# Edits to a nanobody on a helical, acid-rimmed face of a DUF3572 domain protein

## The site and the starting template

The target is a DUF3572 domain-containing protein from the bacterium Jannaschia. Its site is chemically mixed: helices present a greasy strip of leucine, valine, isoleucine and alanine, flanked by acidic side chains and, at one end, by two arginines. A binder must cover the strip with apolar side chains while giving the charged groups suitable partners.

Target sequence: MTQDHAEVIALGALGWLAEADLLDTFMSATGAERDAIRAAAESPEFLGAVLDFALMDDTWVRGICDAQNLSYDSLLRARAALPGGDLPHWT

Starting nanobody sequence: QVQLQESGGGLVQPGGSLRLSCAASGSIISISLVGWYRQAPGKQREPVAISKSEDVTVYAEPVKGRFTISRDNAQNKVYLQMNSLKPEDTAVYYCWLFDLGEAQASWGQGTQVTVSS

Folding the sequences together gives this model.
Amino acid sequence: MTQDHAEVIALGALGWLAEADLLDTFMSATGAERDAIRAAAESPEFLGAVLDFALMDDTWVRGICDAQNLSYDSLLRARAALPGGDLPHWT
Amino acid sequence: QVQLQESGGGLVQPGGSLRLSCAASGSIISISLVGWYRQAPGKQREPVAISKSEDVTVYAEPVKGRFTISRDNAQNKVYLQMNSLKPEDTAVYYCWLFDLGEAQASWGQGTQVTVSS
Repeated sequence: MTQDHAEVIALGALGWLAEADLLDTFMSATGAERDAIRAAAESPEFLGAVLDFALMDDTWVRGICDAQNLSYDSLLRARAALPGGDLPHWT
Repeated sequence: QVQLQESGGGLVQPGGSLRLSCAASGSIISISLVGWYRQAPGKQREPVAISKSEDVTVYAEPVKGRFTISRDNAQNKVYLQMNSLKPEDTAVYYCWLFDLGEAQASWGQGTQVTVSS
């Protein structure tokens, strides 16, 4: 999966979190400010953090994947294609 | 609430081109993420292209190199130029806007694109 496609997926996840009223929860968990989200959305590193947050809850993952016609594995591959996501998987 | 209205859909043969337009209410596009999603028959909506800012765009793999998203902040419009169209591009195309200031997403009503011989 290209980083471009992974960023498209992560931007969609950010929009989904906002529609699901989870953006305040995201900001509390990461320390992000609402006013900083505009500039941060251009950053692949921030978009990786969006997916890290979304991956914490299976209900959120399902909502994002259903909204974007994605498999669960495709969402994980999107995280791996963004900065900081190329770490070894724990098995 | 931002209202979005798509236009420019239609029937086109494989290899053809279409240009979609999305008009937004208010002068909101300059401070928003804007993009296009599509929904094929029997499928969920999927992302196609997102403009992160005036100069920064990202594309889904199936459309990269064929589709170009652009914005016109002065006219408060977003465009999707679709070239080299394939039957698998057949879908309802939705304009999407995320107001980063209000943290609020908005959807258009959709425009049908049909690629068929």

Residues are numbered sequentially along each chain. Structures and binding effects alike are computed: a structure prediction model scores each interface, and nothing here is measured.

In the starting model, binder Phe98 and Leu100 (CDR3) cover target Leu14, Gly15, Ala18, Ile37 and Arg38. Binder Leu33 (CDR1) and Ile50 and Val58 (CDR2) line the strip around target Leu11 and Val8. Binder Lys52 (CDR2) forms a salt bridge with target Glu7, and framework Lys64 forms one with target Asp4. This design is the first template, and each step is compared with the template of the moment.

## Step 1: p.Lys52His

This edit replaces a CDR2 lysine with histidine. It is a far poorer predicted binder, and the template stays. Lys52 bridges to target Glu7, lies along Leu11 and Glu42, and hydrogen-bonds to the backbone of Glu42. The model gives His52 no dependable position. A likely reason is charge: histidine is mostly neutral at physiological pH, so it answers the acidic pair less well.

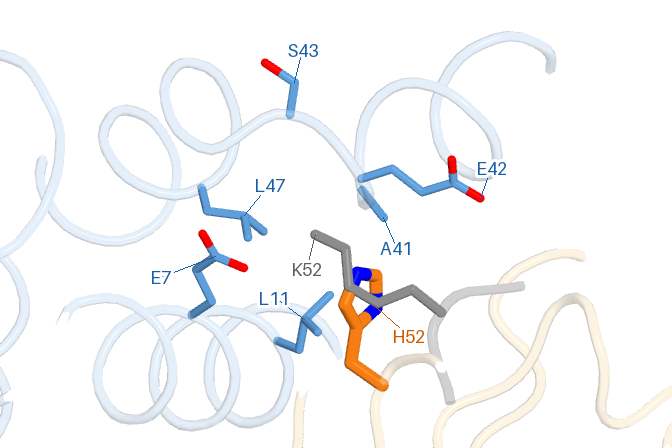
Close-up of p.Lys52His, with the old side chain gray, the new one orange and target residues Glu7, Leu11, Ala41, Glu42, Ser43 and Leu47 blue. The close-ups each come from a single predicted structure, whose polar contacts are dashed; only those that persist from model to model count as bonds in the text.

## Step 2: p.Ala105Lys

Here a small CDR3 alanine becomes lysine. The predicted effect is strongly negative, so the template is kept. Ala105 sits against target Glu19, and Lys105 is not placed reliably. Opposite charges might have been expected to help; the contacts do not explain why they don't.

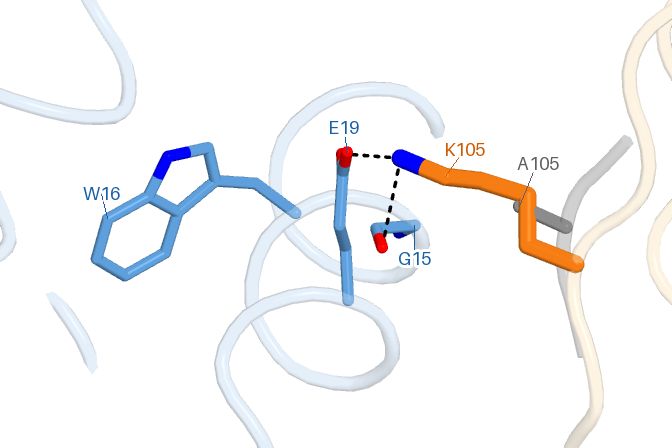
Close-up of p.Ala105Lys beside target residues Gly15, Trp16 and Glu19.

## Step 3: p.Phe98Tyr

The edit adds one hydroxyl group to a CDR3 aromatic ring. It is predicted to weaken binding greatly, and the template does not change. Phe98 covers target Leu14, Gly15 and Ala18, whereas Tyr98 has no well-defined pose. The added polarity probably suits this apolar patch badly.

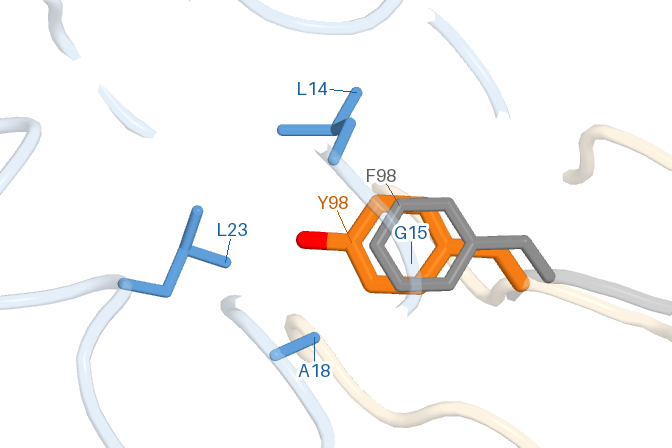
Close-up of p.Phe98Tyr with target residues Leu14, Gly15, Ala18 and Leu23.

## Step 4: p.Phe98Gln with p.Ala103Phe

Two CDR3 residues change together, one losing its ring and the other gaining one. The pair is a poorer predicted binder, and the template stands. Gln98 keeps only a faint touch on target Gly15. Phe103 gains Leu23, Arg34 and Ile37, where Ala103 made only marginal contact. Hydrogen bonds from binder Tyr59 to target Asp4 and from Glu61 to Thr2 and His5 disappear. The new ring evidently does not make up for the other losses, though the two edits cannot be judged separately.

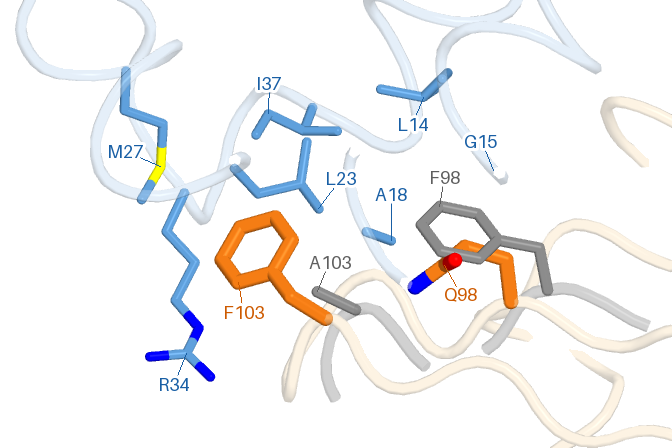
Close-up of p.Phe98Gln and p.Ala103Phe with target residues Leu14, Gly15, Ala18, Leu23, Met27, Arg34 and Ile37.

## Step 5: p.Leu33Arg

A CDR1 leucine gives way to arginine. Binding is predicted to weaken, leaving the template as it was. Leu33 nestles against target Leu11 and Ala41. Arg33 still reaches Leu11, adds Glu42 and hydrogen-bonds to the backbone of Ala41, but the whole pose shifts, and binder Ile50 and Lys52 both lose Leu11. A bulky charge is probably a poor fit for this largely apolar spot, even with an acid nearby.

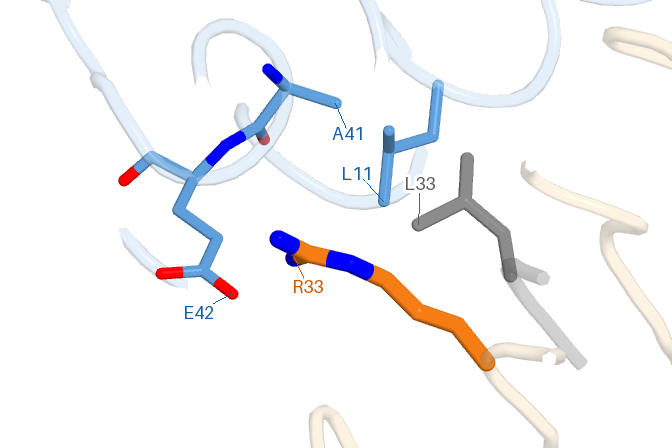
Close-up of p.Leu33Arg with target residues Leu11, Ala41 and Glu42.

## Step 6: p.Leu100Tyr with p.Ala103Gly

Both edits fall in CDR3. Together they make a poorer predicted binder, so the template is retained. Tyr100 holds on to target Ile37 and Arg38 and adds Ala41; Gly103, like Ala103, makes only slight contact. Binder Tyr59 and Glu61 lose their hydrogen bonds to target Asp4, Thr2 and His5, at the far side of the interface. The local contacts do not account for the decline, and neither edit can be singled out.

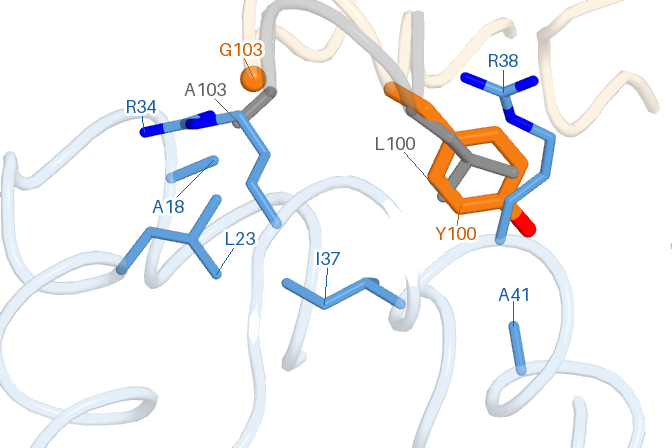
Close-up of p.Leu100Tyr and p.Ala103Gly with target residues Ala18, Leu23, Arg34, Ile37, Arg38 and Ala41.

## Step 7: p.Val58Lys with p.Trp96Gly

This step pairs a CDR2 edit with one at the start of CDR3. The predicted effect is negative and large; the template remains. Val58 lies against target Asp4, Glu7 and Val8, while Trp96 only grazes Leu11 and Gly15. Neither replacement is modelled with confidence. Losing two apolar side chains may well hurt here, but the share of each is unknown.

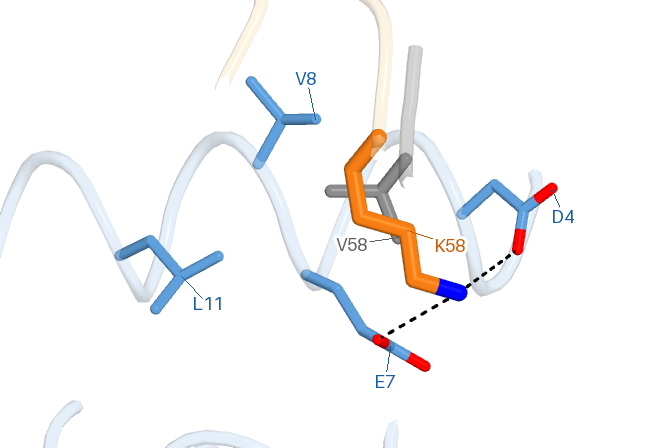
Close-up of p.Val58Lys with target residues Asp4, Glu7, Val8 and Leu11.

## Step 8: p.Ile31Gln

A CDR1 isoleucine turns into glutamine. The predicted effect is neutral, and the template is not replaced. Ile31 rests on target Arg38, a contact that Gln31 does not hold steadily. Its loss appears to cost little, which suggests that this position contributes modestly.

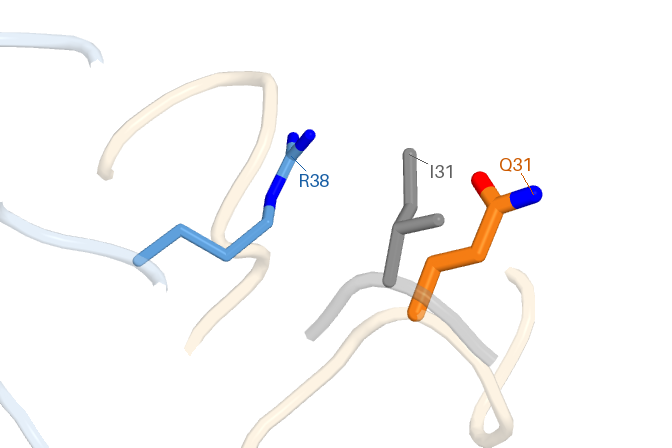
Close-up of p.Ile31Gln with target residue Arg38.

## Step 9: p.Leu100Gln

Leucine 100, in CDR3, becomes a polar side chain of similar size. This is a poorer predicted binder, and the template holds. Leu100 covers target Ile37 and Arg38; Gln100 has no trustworthy placement. Exchanging an apolar group for an amide probably gives up burial against Ile37.

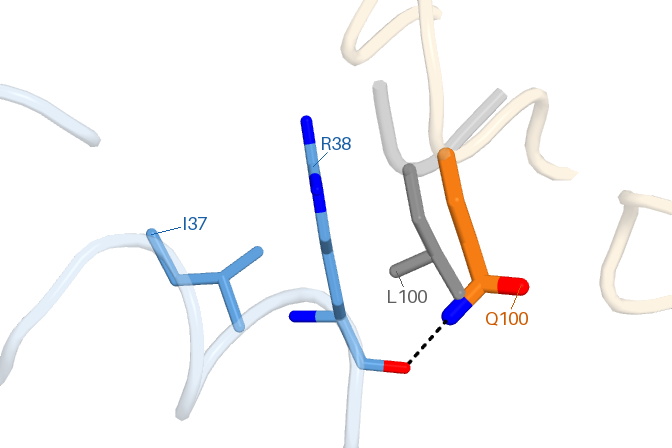
Close-up of p.Leu100Gln with target residues Ile37 and Arg38.

## Step 10: p.Phe98Pro with p.Leu100Ser

Two large apolar CDR3 side chains are cut down at once. The edits are predicted to weaken binding severely, and the template is unchanged. Phe98 and Leu100 together span target Leu14, Gly15, Ala18, Ile37 and Arg38, and the model is unsure where either replacement goes. Lost apolar coverage is the likely cause, with no way to divide it between the two.

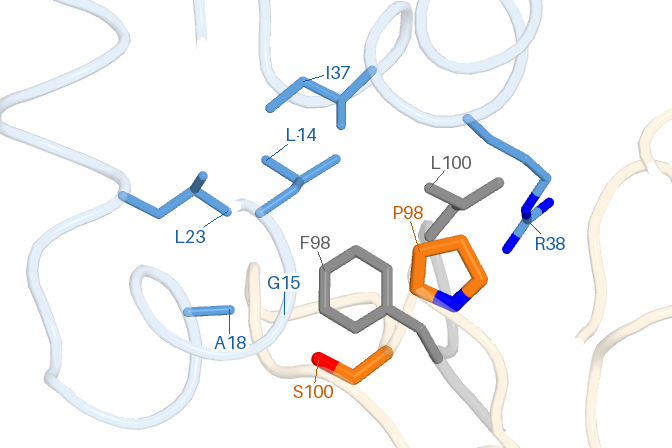
Close-up of p.Phe98Pro and p.Leu100Ser with target residues Leu14, Gly15, Ala18, Leu23, Ile37 and Arg38.

## Step 11: p.Ile50Glu with p.Ala103Trp

An acid enters CDR2 while a large aromatic enters CDR3. The result is a poorer predicted binder, and the template persists. Glu50 keeps target Val8 but loses Leu11. Trp103 gains Leu14, Ile37 and Arg38, yet the pose shifts and binder Val58 loses Glu7 and Val8. A negative charge on this acid-rimmed strip is a plausible cost, but the tryptophan may share the blame.

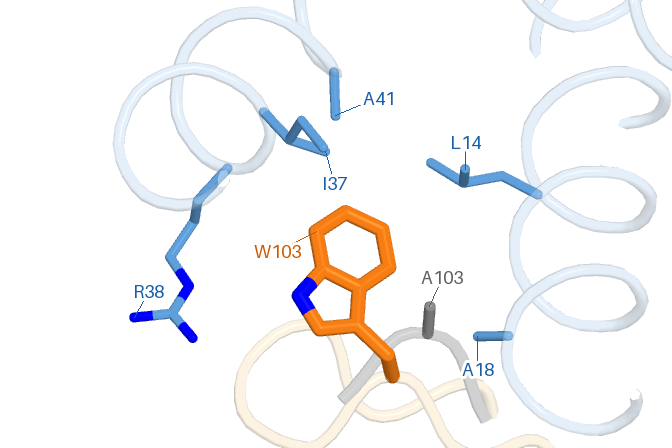
Close-up of p.Ala103Trp, the old binder laid onto the new pose, with target residues Leu14, Ala18, Ile37, Arg38 and Ala41.

## Step 12: p.Ala103Leu

The same CDR3 alanine now becomes leucine, alone. It is a better predicted binder and becomes the new template. Ala103 barely meets the target, whereas Leu103 settles against Leu23, Arg34 and Ile37. The gain probably comes from added apolar coverage, and it outweighs the loss of binder Tyr59's backbone hydrogen bond to target Asp4.

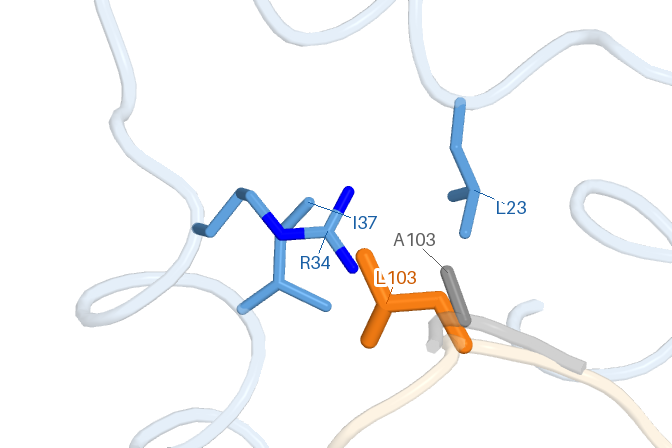
Close-up of p.Ala103Leu with target residues Leu23, Arg34 and Ile37.

## Step 13: p.Ser53Pro with p.Thr57Ala

Both edits lie in CDR2. The predicted effect is positive, and the pair joins the template. Pro53 rests more fully on target Glu42 than Ser53 did, while Ala57, like Thr57, hardly meets Asp4. Tyr59 regains its backbone hydrogen bond to Asp4, though Lys52 no longer touches Leu11. Proline's extra contact may help, but the edits are not tested apart.

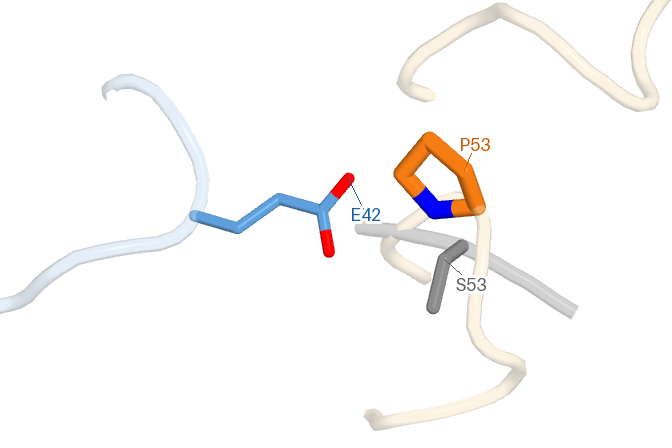
Close-up of p.Ser53Pro with target residue Glu42.

## Step 14: p.Ala105Val

Position 105 in CDR3 is revisited with a modest apolar side chain. Binding is predicted to strengthen, and the template now carries Val105. It keeps the contact with target Glu19 and adds Gly15. The slightly larger apolar surface probably fills this spot better than alanine.

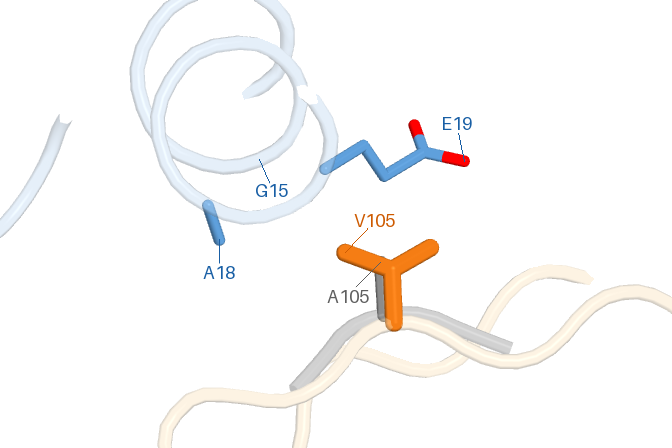
Close-up of p.Ala105Val with target residues Gly15, Ala18 and Glu19.

## Step 15: p.Leu103Ile

The leucine gained in step 12 is exchanged for its isomer. The two are predicted to bind about equally well, so the template keeps Leu103. Ile103 stays on target Leu23 but gives up Arg34 and Ile37. Why that loss carries no predicted penalty is not clear from the contacts.

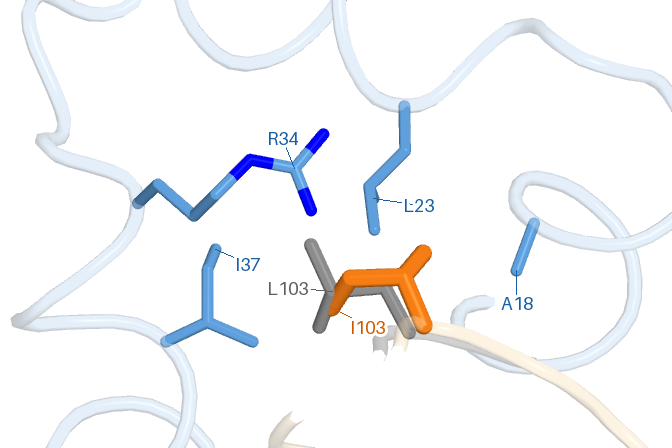
Close-up of p.Leu103Ile with target residues Ala18, Leu23, Arg34 and Ile37.

## Step 16: p.Glu54Ser with p.Leu100Phe

One edit removes an acid from CDR2; the other puts an aromatic ring in CDR3. Together they make a better predicted binder, and both enter the template. Glu54 sits close to target Glu42, a like charge. Ser54 keeps the backbone hydrogen bond to Glu42 and adds a second hydrogen bond. Phe100 covers Ile37 as well as Arg38 and Ala41. Relieved repulsion and wider apolar coverage are both plausible reasons, in unknown proportion.

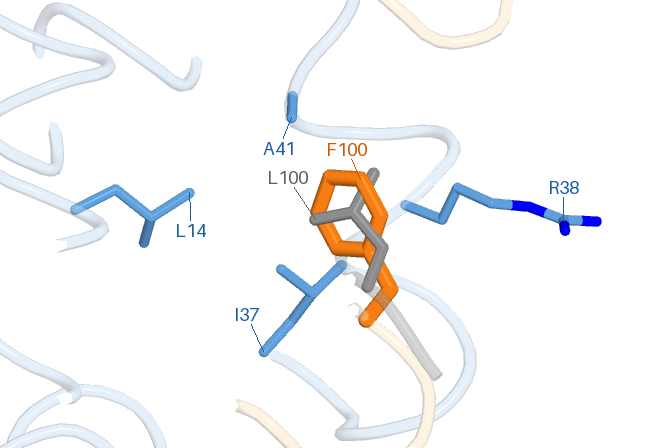
Close-up of p.Leu100Phe with target residues Leu14, Ile37, Arg38 and Ala41.

## Step 17: p.Lys52Pro with p.Val105Gln

CDR2 loses its lysine and CDR3 its new valine. This is a far poorer predicted binder, and the template is untouched. Pro52 touches only target Glu42, without the salt bridge to Glu7, and binder Asp55 now lies near Glu42, like charge to like. Gln105 keeps Gly15 but not Glu19. Losing the positive charge is a probable contributor, though Gln105 may add to the harm.

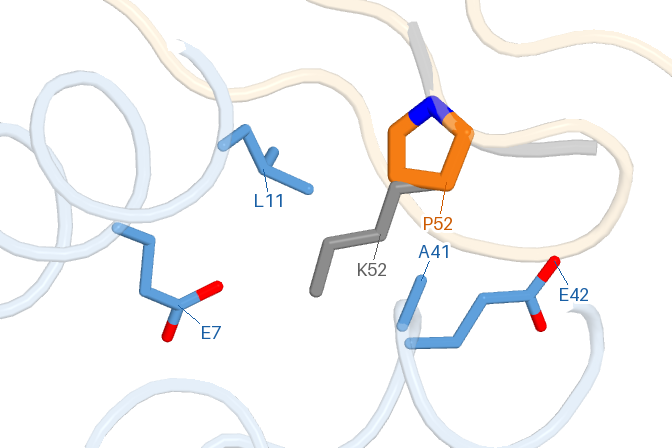
Close-up of p.Lys52Pro with target residues Glu7, Leu11, Ala41 and Glu42.

## Step 18: p.Lys52Phe

Lysine 52 is replaced once more, this time by an aromatic ring. The edit is predicted to weaken binding, and the template stays. Phe52 covers target Leu11, Ala41 and Glu42, but it cannot form the salt bridge to Glu7 or the hydrogen bond to the Glu42 backbone. Apolar contact seems not to replace the charge.

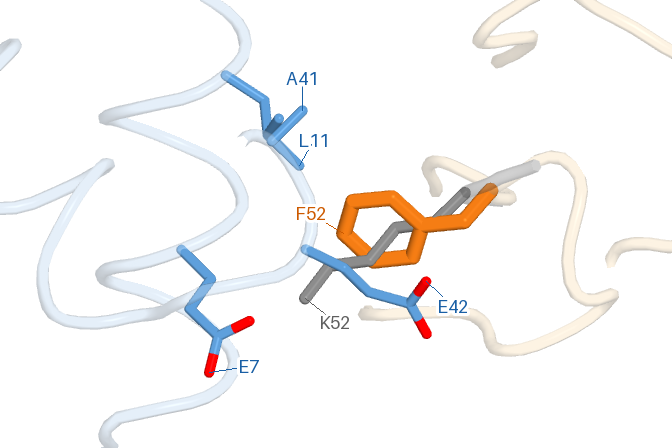
Close-up of p.Lys52Phe with target residues Glu7, Leu11, Ala41 and Glu42.

## The final design

The best design is the template from step 16. It carries p.Ser53Pro, p.Glu54Ser, p.Thr57Ala, p.Leu100Phe, p.Ala103Leu and p.Ala105Val, and is a far better predicted binder than the starting nanobody.

Final nanobody sequence: QVQLQESGGGLVQPGGSLRLSCAASGSIISISLVGWYRQAPGKQREPVAISKPSDVAVYAEPVKGRFTISRDNAQNKVYLQMNSLKPEDTAVYYCWLFDFGELQVSWGQGTQVTVSS

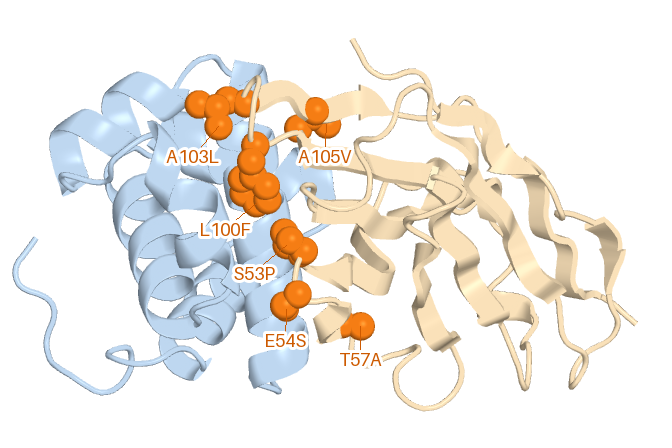
The whole final complex, target pale blue and binder pale orange, with side chains that differ from the start as orange spheres.

## What this target wants from a binder

The predictions favor a CDR3 that lays apolar side chains along the target's helices. Position 98 calls for phenylalanine: even tyrosine is predicted to be much worse. Position 100 also favors an apolar side chain. Glutamine alone is poorer there, and phenylalanine does well, though only tested alongside p.Glu54Ser. At position 103, leucine improves on alanine and isoleucine matches it; the larger aromatics appear only in poorer pairs, so their own effect is unsettled. Position 105 favors a small apolar valine over alanine and strongly disfavors lysine.

In CDR2, position 52 wants lysine, which serves both target Glu7 and Glu42. Histidine and phenylalanine each fall short alone, and proline does so in a pair. Next to it, the predictions are consistent with avoiding an acid at position 54, near Glu42, and with proline at 53, but neither is isolated. Apolar residues at 50 and 58 look worth keeping, again on paired evidence only.

In CDR1, position 33 favors leucine over arginine, while position 31 tolerates glutamine and so offers some freedom.

Overall, the predictions favor apolar side chains over the strip and a lysine facing the acids. They caution against polar or charged groups in the apolar patches, and against trusting a new contact to make up for a lost one.